Scientist: The target is a lipocalin-like domain-containing protein from unclassified Desulfobacterales: MKTFKIALFLVLMTILQTGCGTMNNAPGGNVPEDIRRVFVGMWEGEYVDHEGNLLRTWMQNRSEDGTYTIVFFHHTEEGIYKSTQKGKWWIDRHRFYEIAPDVMEEPEIYRFEILSENEIRFRSIVKDYEFIDRRIQDCHDVETI

The starting antibody Fv is: VH: QVQLLESGAVLARPGTSVKISCKASGFTISNYSIHWVKQRPGQGLEWIGGNSEDNGELMYDPKFQGRVTITADTSTSTVFMELSSLRSEDTAVYYCARLNKGRFKYWGQGTLVTVSS VL: DIQMTQSPSSLSASVGDRVTITCKASQDISERLSWYQQKPEKAPKSLIYYADILEDGVPSRFSGSGSGTDYTLTISSLQPEDFATYYCLQSLSTPYTFGGGTKVEIK

In silico complex, binder last:
């Protein structure tokens, strides 16, 4: 919960377009592995408050082995600040889980809707908010951004 | 380790007030949602109120509205519940509990309030 | 207000029995349901939240299921330490409401 209360904001991410890496091509034939594979890869997203202010953006890599790295760009009155979280992610039935032990007491849990192979909607199980991750085709290290 | 430690048992007269404390350790109380739950002797659990996980606003069961006040002192990491105009049906154990993702994961040991006739 | 009807109010069972406890909500609560175990003179202990997520340290013989209005706690093979009173809680909307409880007693 603490990470979702950090005031921050928006940076246009520098995205180098190179075709590399493998992606799940489609949410699939109702095999759990096929569904899970949709979540693997490079993703970006943003969060905008009720007043239309962009509070943060992110880029993340979800690895096949169940690890992830996410870089947030937080917009505050004092400027744009970067933070990085690392942890584990997994799918259990219709829910997405993630835990970054340095900043979370317990996993964050989302319902999800696969909109396409390149867009996944996530909804908090606690708060009335949602976001969309959009797939990035560029294969760069998230931490170098 | 998260802990919630409540104040000791209270004997009170009808029509008076009681203020119960819940001292938190292992977390920052302003970042979390602390609620109160009543249990009469031999009876089930009844939610009283607490602050919202979403926006922090205080919420009360209407049955207690106007008689219950929940406050916090962040400098002592303590949440308080004050119940006024005590009645015999207020004789109960009162628990504080921390709400996480819609469930009470951590509980105080309970405070027995006895309202004598 | 959302009413939670928990059944049975009590049951007698033997060690090794499969035990099933149900809670029915007066309206759809979208899996915002948690289960608690309470032993005499003790605070309740959280077992399951969001209908079917097991708390850390809770034995795998406990499981939850359900959606909409109908929810179930199952103990697959009852153990001596499981004799207690069990409660469900809906936390979709205030006032949050507990079920009436189920006392599980030794046969």
């Amino acid at each position: 919960m603490k990470t979702f209360k950090i005031a921050l904001f928006l940076v246009l991410m520098t995205i180098l377009q190179t075709g590399c890496g493998t992606m799940n091509n489609a949410p699939g034939g109702n095999v759990p592995e096929d569904i899970r594979r949709v979540f693997v890869g490079m993703w970006e997203g943003e969060y905008v408050d009720h007043e239309g202010n962009l509070l943060r953006t992110w880029m993340q890599n979800r690895s096949e082995d169940g690890t992830y790295t996410i870089v947030f760009f937080h917009h505050t009155e004092e400027g744009i600040y970067k933070s990085t979280q690392k942890g584990k992610w997994w799918i259990d039935r219709h829910r997405f889980y993630e835990i970054a032990p340095d900043v979370m007491e317990e996993p964050e849990i989302y319902r999800f809707e696969i909109l396409s192979e390149n867009e996944i909607r996530f909804r908090s199980i606690v708060k009335d908010y949602e976001f969309i991750d959009r797939r990035i085709q560029d294969c760069h290290d998230v931490e170098t951004i | 380790q998260v802990q919630l430690l409540e104040s000791g048992a209270v004997l009170a007269r009808p029509g008076t007030s009681v203020k119960i404390s819940c001292k938190a350790s292992g977390f920052t109380i302003s970042n979390y949602s602390i609620h109160w739950v009543k249990q009469r002797p031999g009876q089930g659990l009844e939610w009283i109120g607490g602050n919202s996980e979403d926006n922090g606003e205080l919420m009360y069961d209407p049955k207690f509205q106007g008689r219950v006040t929940i406050t916090a002192d962040t400098s002592t990491s303590t949440v308080f519940m004050e119940l006024s105009s005590l009645r015999s049906e207020d004789t109960a154990v009162y628990y504080c509990a921390r709400l996480n993702k819609g469930r009470f994961k951590y509980w105080g040991q309970g405070t027995l309030v006895t309202v004598s006739s | 207000d959302i009413q939670m009807t928990q059944s049975p109010s009590s049951l007698s069972a033997s060690v090794g029995d499969r035990v099933t406890i149900t809670c029915k909500a007066s309206q759809d609560i979208s899996e915002r349901l948690s289960w608690y175990q309470q032993k005499p003179e003790k605070a309740p202990k959280s077992l399951i939240y969001y209908a079917d997520i097991l708390e850390d340290g809770v034995p795998s013989r406990f499981s939850g299921s359900g959606s909409g209005t109908d929810y179930t706690l199952t103990i697959s093979s009852l153990q001596p330490e499981d004799f207690a009173t069990y409660y469900c809680l809906q936390s979709l909307s205030t006032p949050y409401t507990f079920g009436g409880g189920t006392k599980v007693e030794i046969k």

Where does it sit?

Colleague: On target strand residues R95, E108, I109 and R111, and loop residues E105–P107 and I125–K127. These structures and all effects on binding are computed estimates, not measurements. Numbering runs sequentially along each chain; antibody residues are marked HC (heavy) or LC (light), and unmarked ones are the target's.

Scientist: What about HC Y32M with LC E31D?

Colleague: HC Y32, in CDR-H1, rests against E105 and hydrogen-bonds to it; LC E31, in CDR-L1, grazes R95. The variant is a far poorer predicted binder, with no reliable pose. Methionine may be a poor substitute for a polar ring beside glutamate, though the substitutions aren't separated.

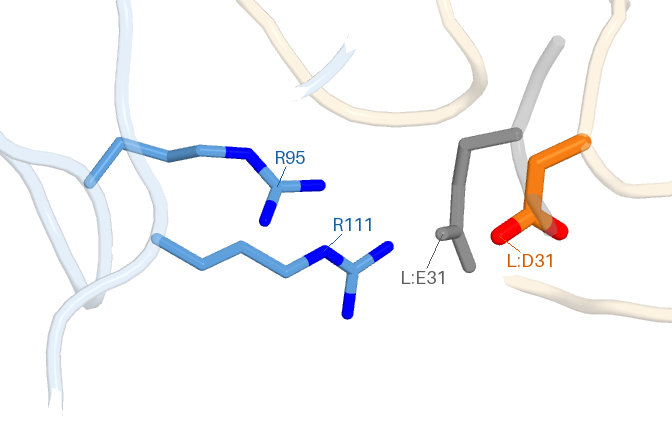
LC E31D near R95 and R111, with the old side chain gray, the new one orange and target residues blue. The close-ups each come from a single predicted structure, whose polar contacts are dashed; a bond that most other predictions lack is treated as absent in the text.

Scientist: And HC N31D/R98H with LC D52W?

Colleague: HC N31 brushes K5. HC R98, in CDR-H3, forms a salt bridge with E105, and LC D52, in CDR-L2, with R93 and R95. The calculation strongly disfavors this variant and cannot place it confidently. Losing charge pairs on both chains is a plausible cause.

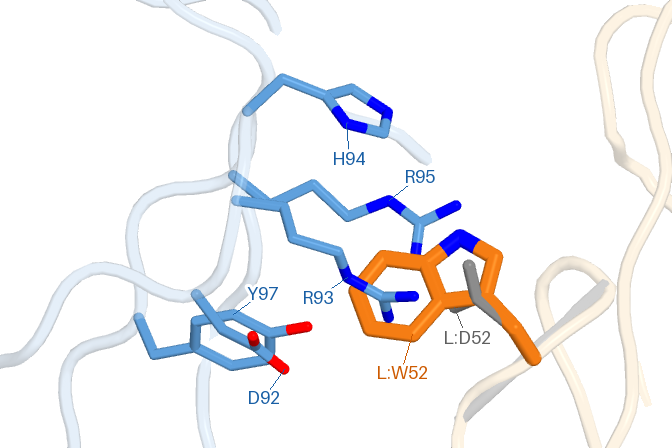
LC D52W near R93 and R95, with the variant laid onto the earlier pose.

Scientist: HC E53L/K101D?

Colleague: HC E53, in CDR-H2, leans on V126. HC K101, in CDR-H3, pairs with E106 and E108 and lies against E108 and V126. This ranks far worse, without a dependable pose. An aspartate facing two glutamates would probably be repelled.

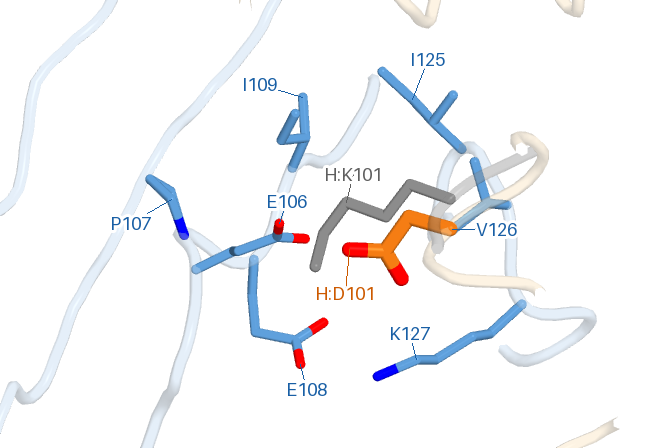
HC K101D near E106, E108 and V126.

Scientist: What does LC Y49A/D52Q do?

Colleague: LC Y49, a framework residue, covers I109, while LC D52 pairs with R93 and R95. The variant is predicted to bind much more weakly, and its placement is uncertain. Alanine likely leaves I109 uncovered, and glutamine cannot form salt bridges.

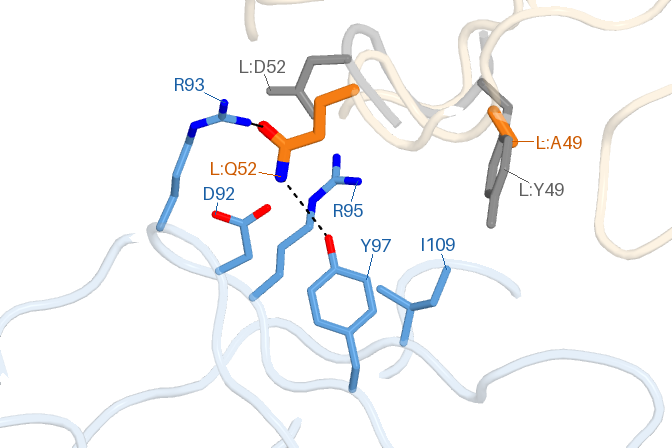
LC Y49A/D52Q near R93, R95 and I109.

Scientist: How about HC Y32H/D54E with LC D52Y?

Colleague: HC Y32 contacts E105, HC D54 in CDR-H2 lies against K127, and LC D52 has its arginine partners. The ranking is about unchanged. HC H32 only skims E105, HC E54 skims D128, and HC K101 stops packing against E108. LC Y52 lies against both arginines and hydrogen-bonds to R95, perhaps making up for the lost charge. The starting design remains the template.

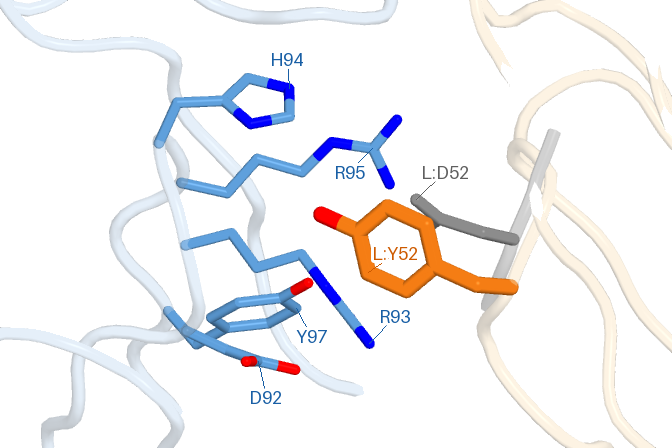
LC D52Y near R93, R95 and Y97.

Scientist: HC K101N with LC R32E/D52R?

Colleague: HC K101 pairs with E106 and E108, and LC D52 with R93 and R95. LC R32, in CDR-L1, hydrogen-bonds to the I125 backbone but sits near the similarly positive R111. This is a much poorer predicted binder, with no convincing pose. Placing arginine beside two target arginines may contribute, as may the lost salt bridges.

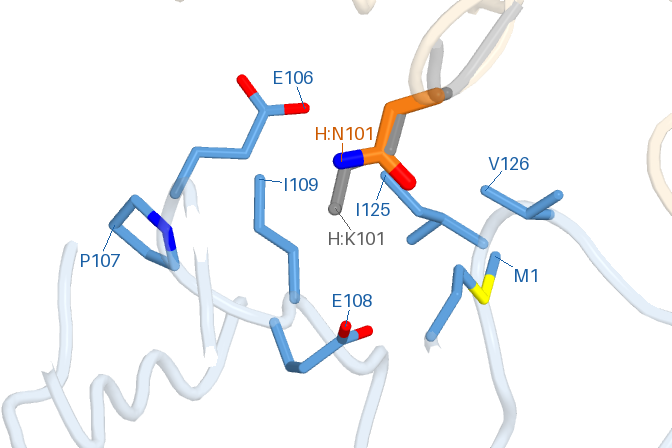
HC K101N near E106, E108 and V126, with the variant laid onto the earlier pose.

Scientist: And HC D54Q/K101H with LC E31D?

Colleague: The original residues meet K127, the E106/E108 pair and, faintly, R95. The calculation rates this about level with the template, which stays. HC Q54 touches K127 and D128. HC H101 rests on E106 and V126 and hydrogen-bonds to the P107 backbone, while LC D31 pairs with R95 and R111. These gains may offset the lysine's salt bridges. LC E31D is tolerated here, which points toward HC Y32M in the first variant.

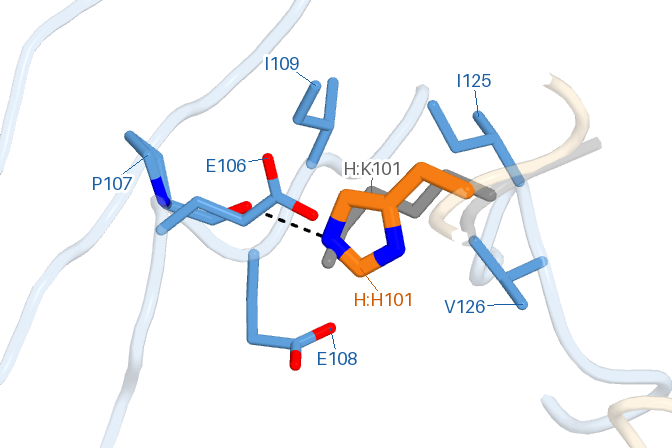
HC K101H near E106, P107 and V126.

Scientist: What happens with LC S30D/E31N?

Colleague: In CDR-L1, LC S30 has no lasting target contact and LC E31 hardly reaches R95. The variant ranks better and becomes the template. Neither new residue makes a steady contact, and LC Y50 loses its backbone hydrogen bond to R95, so the contacts don't explain the gain.

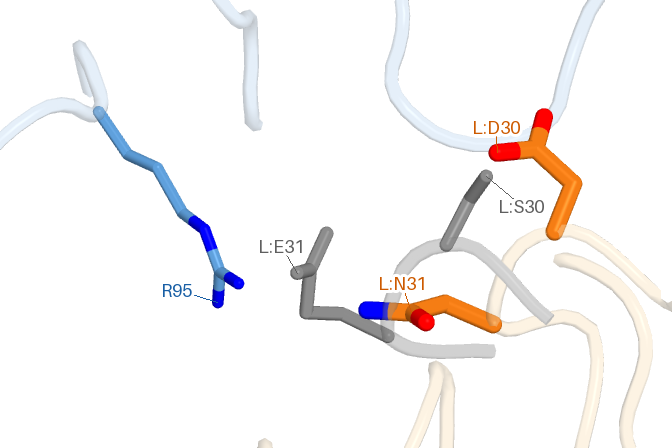
LC S30D/E31N near R95.

Scientist: HC R103H with LC R32K?

Colleague: HC R103, in CDR-H3, pairs with E106, and LC R32 bonds to the I125 backbone. Predicted binding is far weaker, and no trustworthy pose emerges. Histidine is shorter and mostly neutral, so it probably gives up the salt bridge, though the lysine could share the blame.

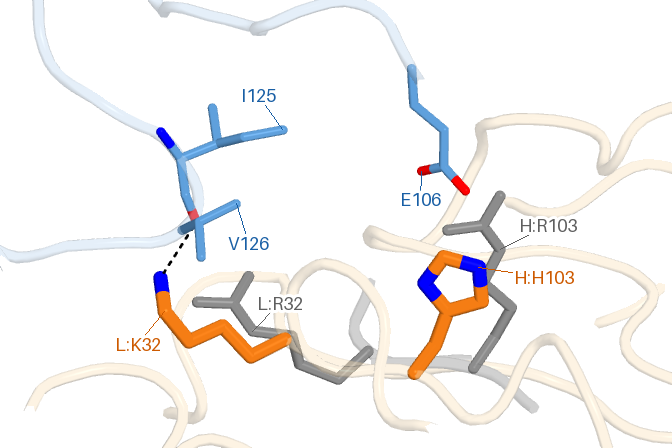
HC R103H and LC R32K near E106, I125 and V126.

Scientist: How does HC R98Y with LC Y50H/I53V fare?

Colleague: HC R98 pairs with E105. In CDR-L2, LC Y50 lies against R95 and I125, and LC I53 against I109. The variant is heavily disfavored by the calculation, its position unresolved. It removes a positive charge and shrinks two packing residues; any of these could matter.

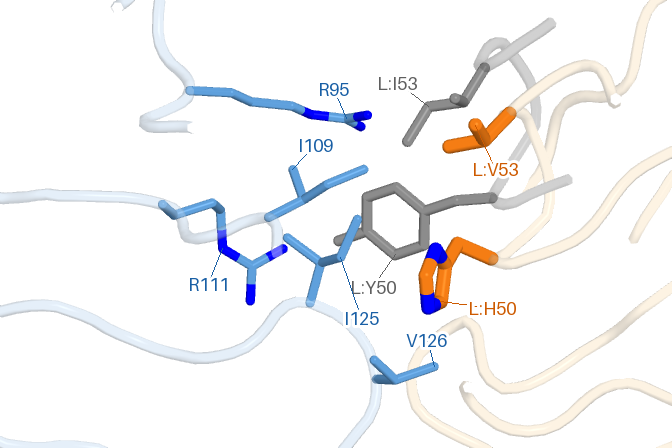
LC Y50H/I53V near R95, I109 and I125.

Scientist: HC K105P with LC Y49V?

Colleague: HC K105, in CDR-H3, pairs with E106; LC Y49 only brushes I109 and I125 in this template. This ranks much worse, with no credible pose. Proline removes the charge and may distort the loop, while valine has less reach than tyrosine.

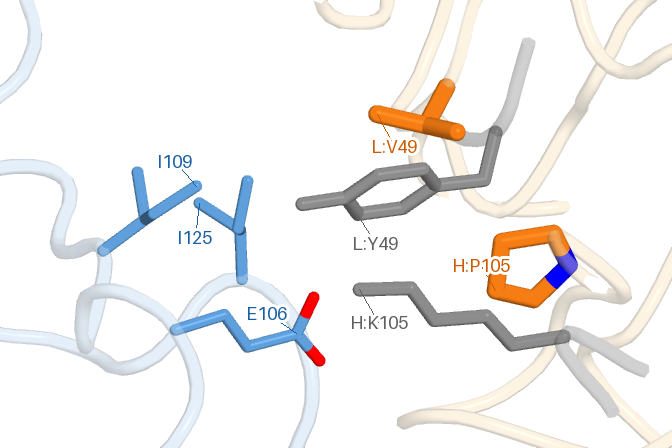
HC K105P and LC Y49V near E106, I109 and I125.

Scientist: What about HC D54Q/K101Q?

Colleague: HC D54 now just grazes K127, while HC K101 pairs with E106 and E108 and touches V126. The variant is predicted to bind more tightly and is the new template. HC Q54 lies against K127 and hydrogen-bonds to the V126 and D128 backbones. HC Q101 keeps the V126 contact and bonds to E106 and the P107 backbone. Long neutral amides seem to suit these exposed backbones, although neither substitution earns the credit alone.

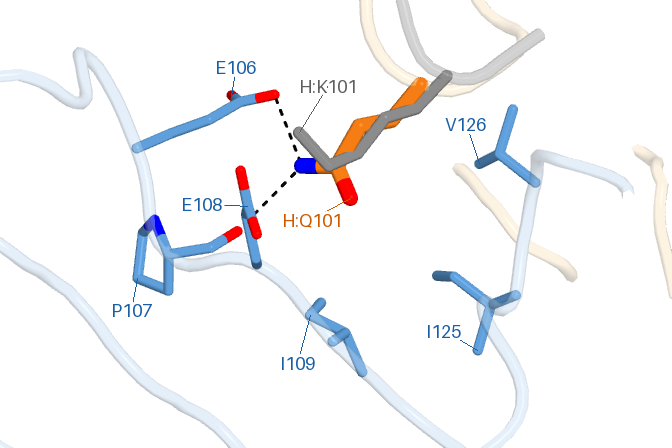
HC K101Q near E106, P107 and V126.

Scientist: And HC K105R with LC R32I/L92Y?

Colleague: HC K105 pairs with E106, and LC R32 bonds to the I125 backbone near R111. LC L92, in CDR-L3, has no stable contact. This is a better predicted binder and takes over as the template. HC R105 keeps the salt bridge and adds packing on E106. LC I32 and LC Y92 both lie against K127, the latter adding a backbone hydrogen bond. HC Q54 trades its D128 bond and K127 packing for a bond to the K127 backbone, and HC Q101 and LC Y49 settle against I125. Extra packing and less repulsion from R111 may both help.

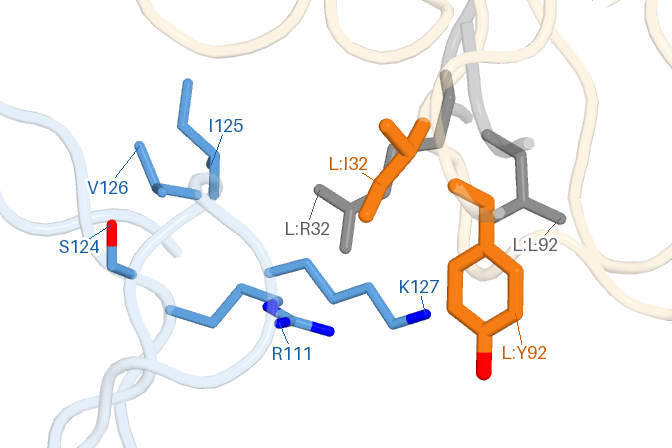
LC R32I/L92Y near R111, I125 and K127.

Scientist: HC T28I/Q54K with LC I32R?

Colleague: HC T28, in CDR-H1, makes no consistent contact. HC Q54 touches V126 and bonds to the K127 backbone, and LC I32 rests on K127. The variant ranks worse, so the template stands. The pose shifts: HC I28 stays out of contact, HC K54 lies against D128, and LC Y50 leaves R111. LC R32 regains its I125 bond but again sits near R111. That repulsion and the lost glutamine contacts are likely costs.

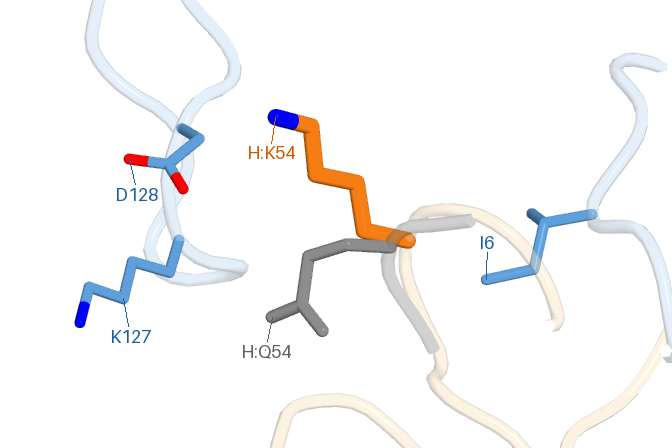
HC Q54K near K127 and D128, with the old binder laid onto the new pose.

Scientist: Which design comes out best overall?

Colleague: The one carrying HC D54Q/K101Q/K105R and LC S30D/E31N/R32I/L92Y. It ranks far better than the start and has a confidently predicted interface: VH: QVQLLESGAVLARPGTSVKISCKASGFTISNYSIHWVKQRPGQGLEWIGGNSEQNGELMYDPKFQGRVTITADTSTSTVFMELSSLRSEDTAVYYCARLNQGRFRYWGQGTLVTVSS VL: DIQMTQSPSSLSASVGDRVTITCKASQDIDNILSWYQQKPEKAPKSLIYYADILEDGVPSRFSGSGSGTDYTLTISSLQPEDFATYYCLQSYSTPYTFGGGTKVEIK

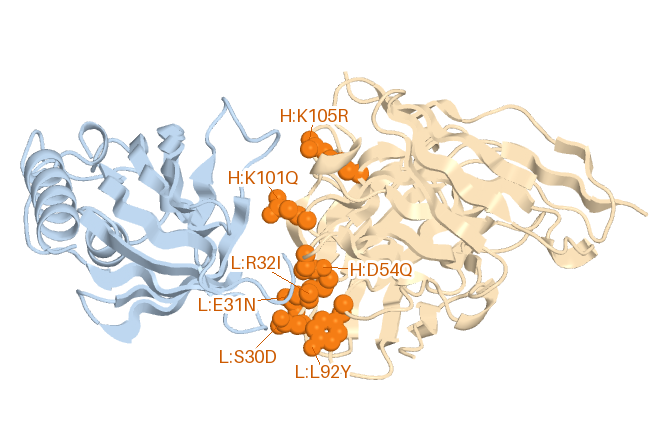
The final complex, target pale blue and binder pale orange, with side chains that differ from the start as orange spheres.

Scientist: So what does this target want from a binder?

Colleague: The predictions favor positive side chains at HC 98, 103 and 105, facing E105 and E106, with tyrosine at HC 32 beside E105. At HC 54 and 101 they favor glutamines that reach the target backbone. LC Y49, LC Y50 and LC I53 supply bulk over I109 and I125, while LC I32 and LC Y92 pack against K127. Aspartates suit the arginines: in the final model, LC D30 pairs with R111 and LC D52 with R95, though tyrosine at LC 52 appears tolerable.

Since substitutions came in groups, individual effects remain inferences. The calculations argue against a negative charge at HC 101, positive charges near R95 or R111, removing the charge at HC 98, 103 or 105, and shrinking the residues that cover I109 and I125.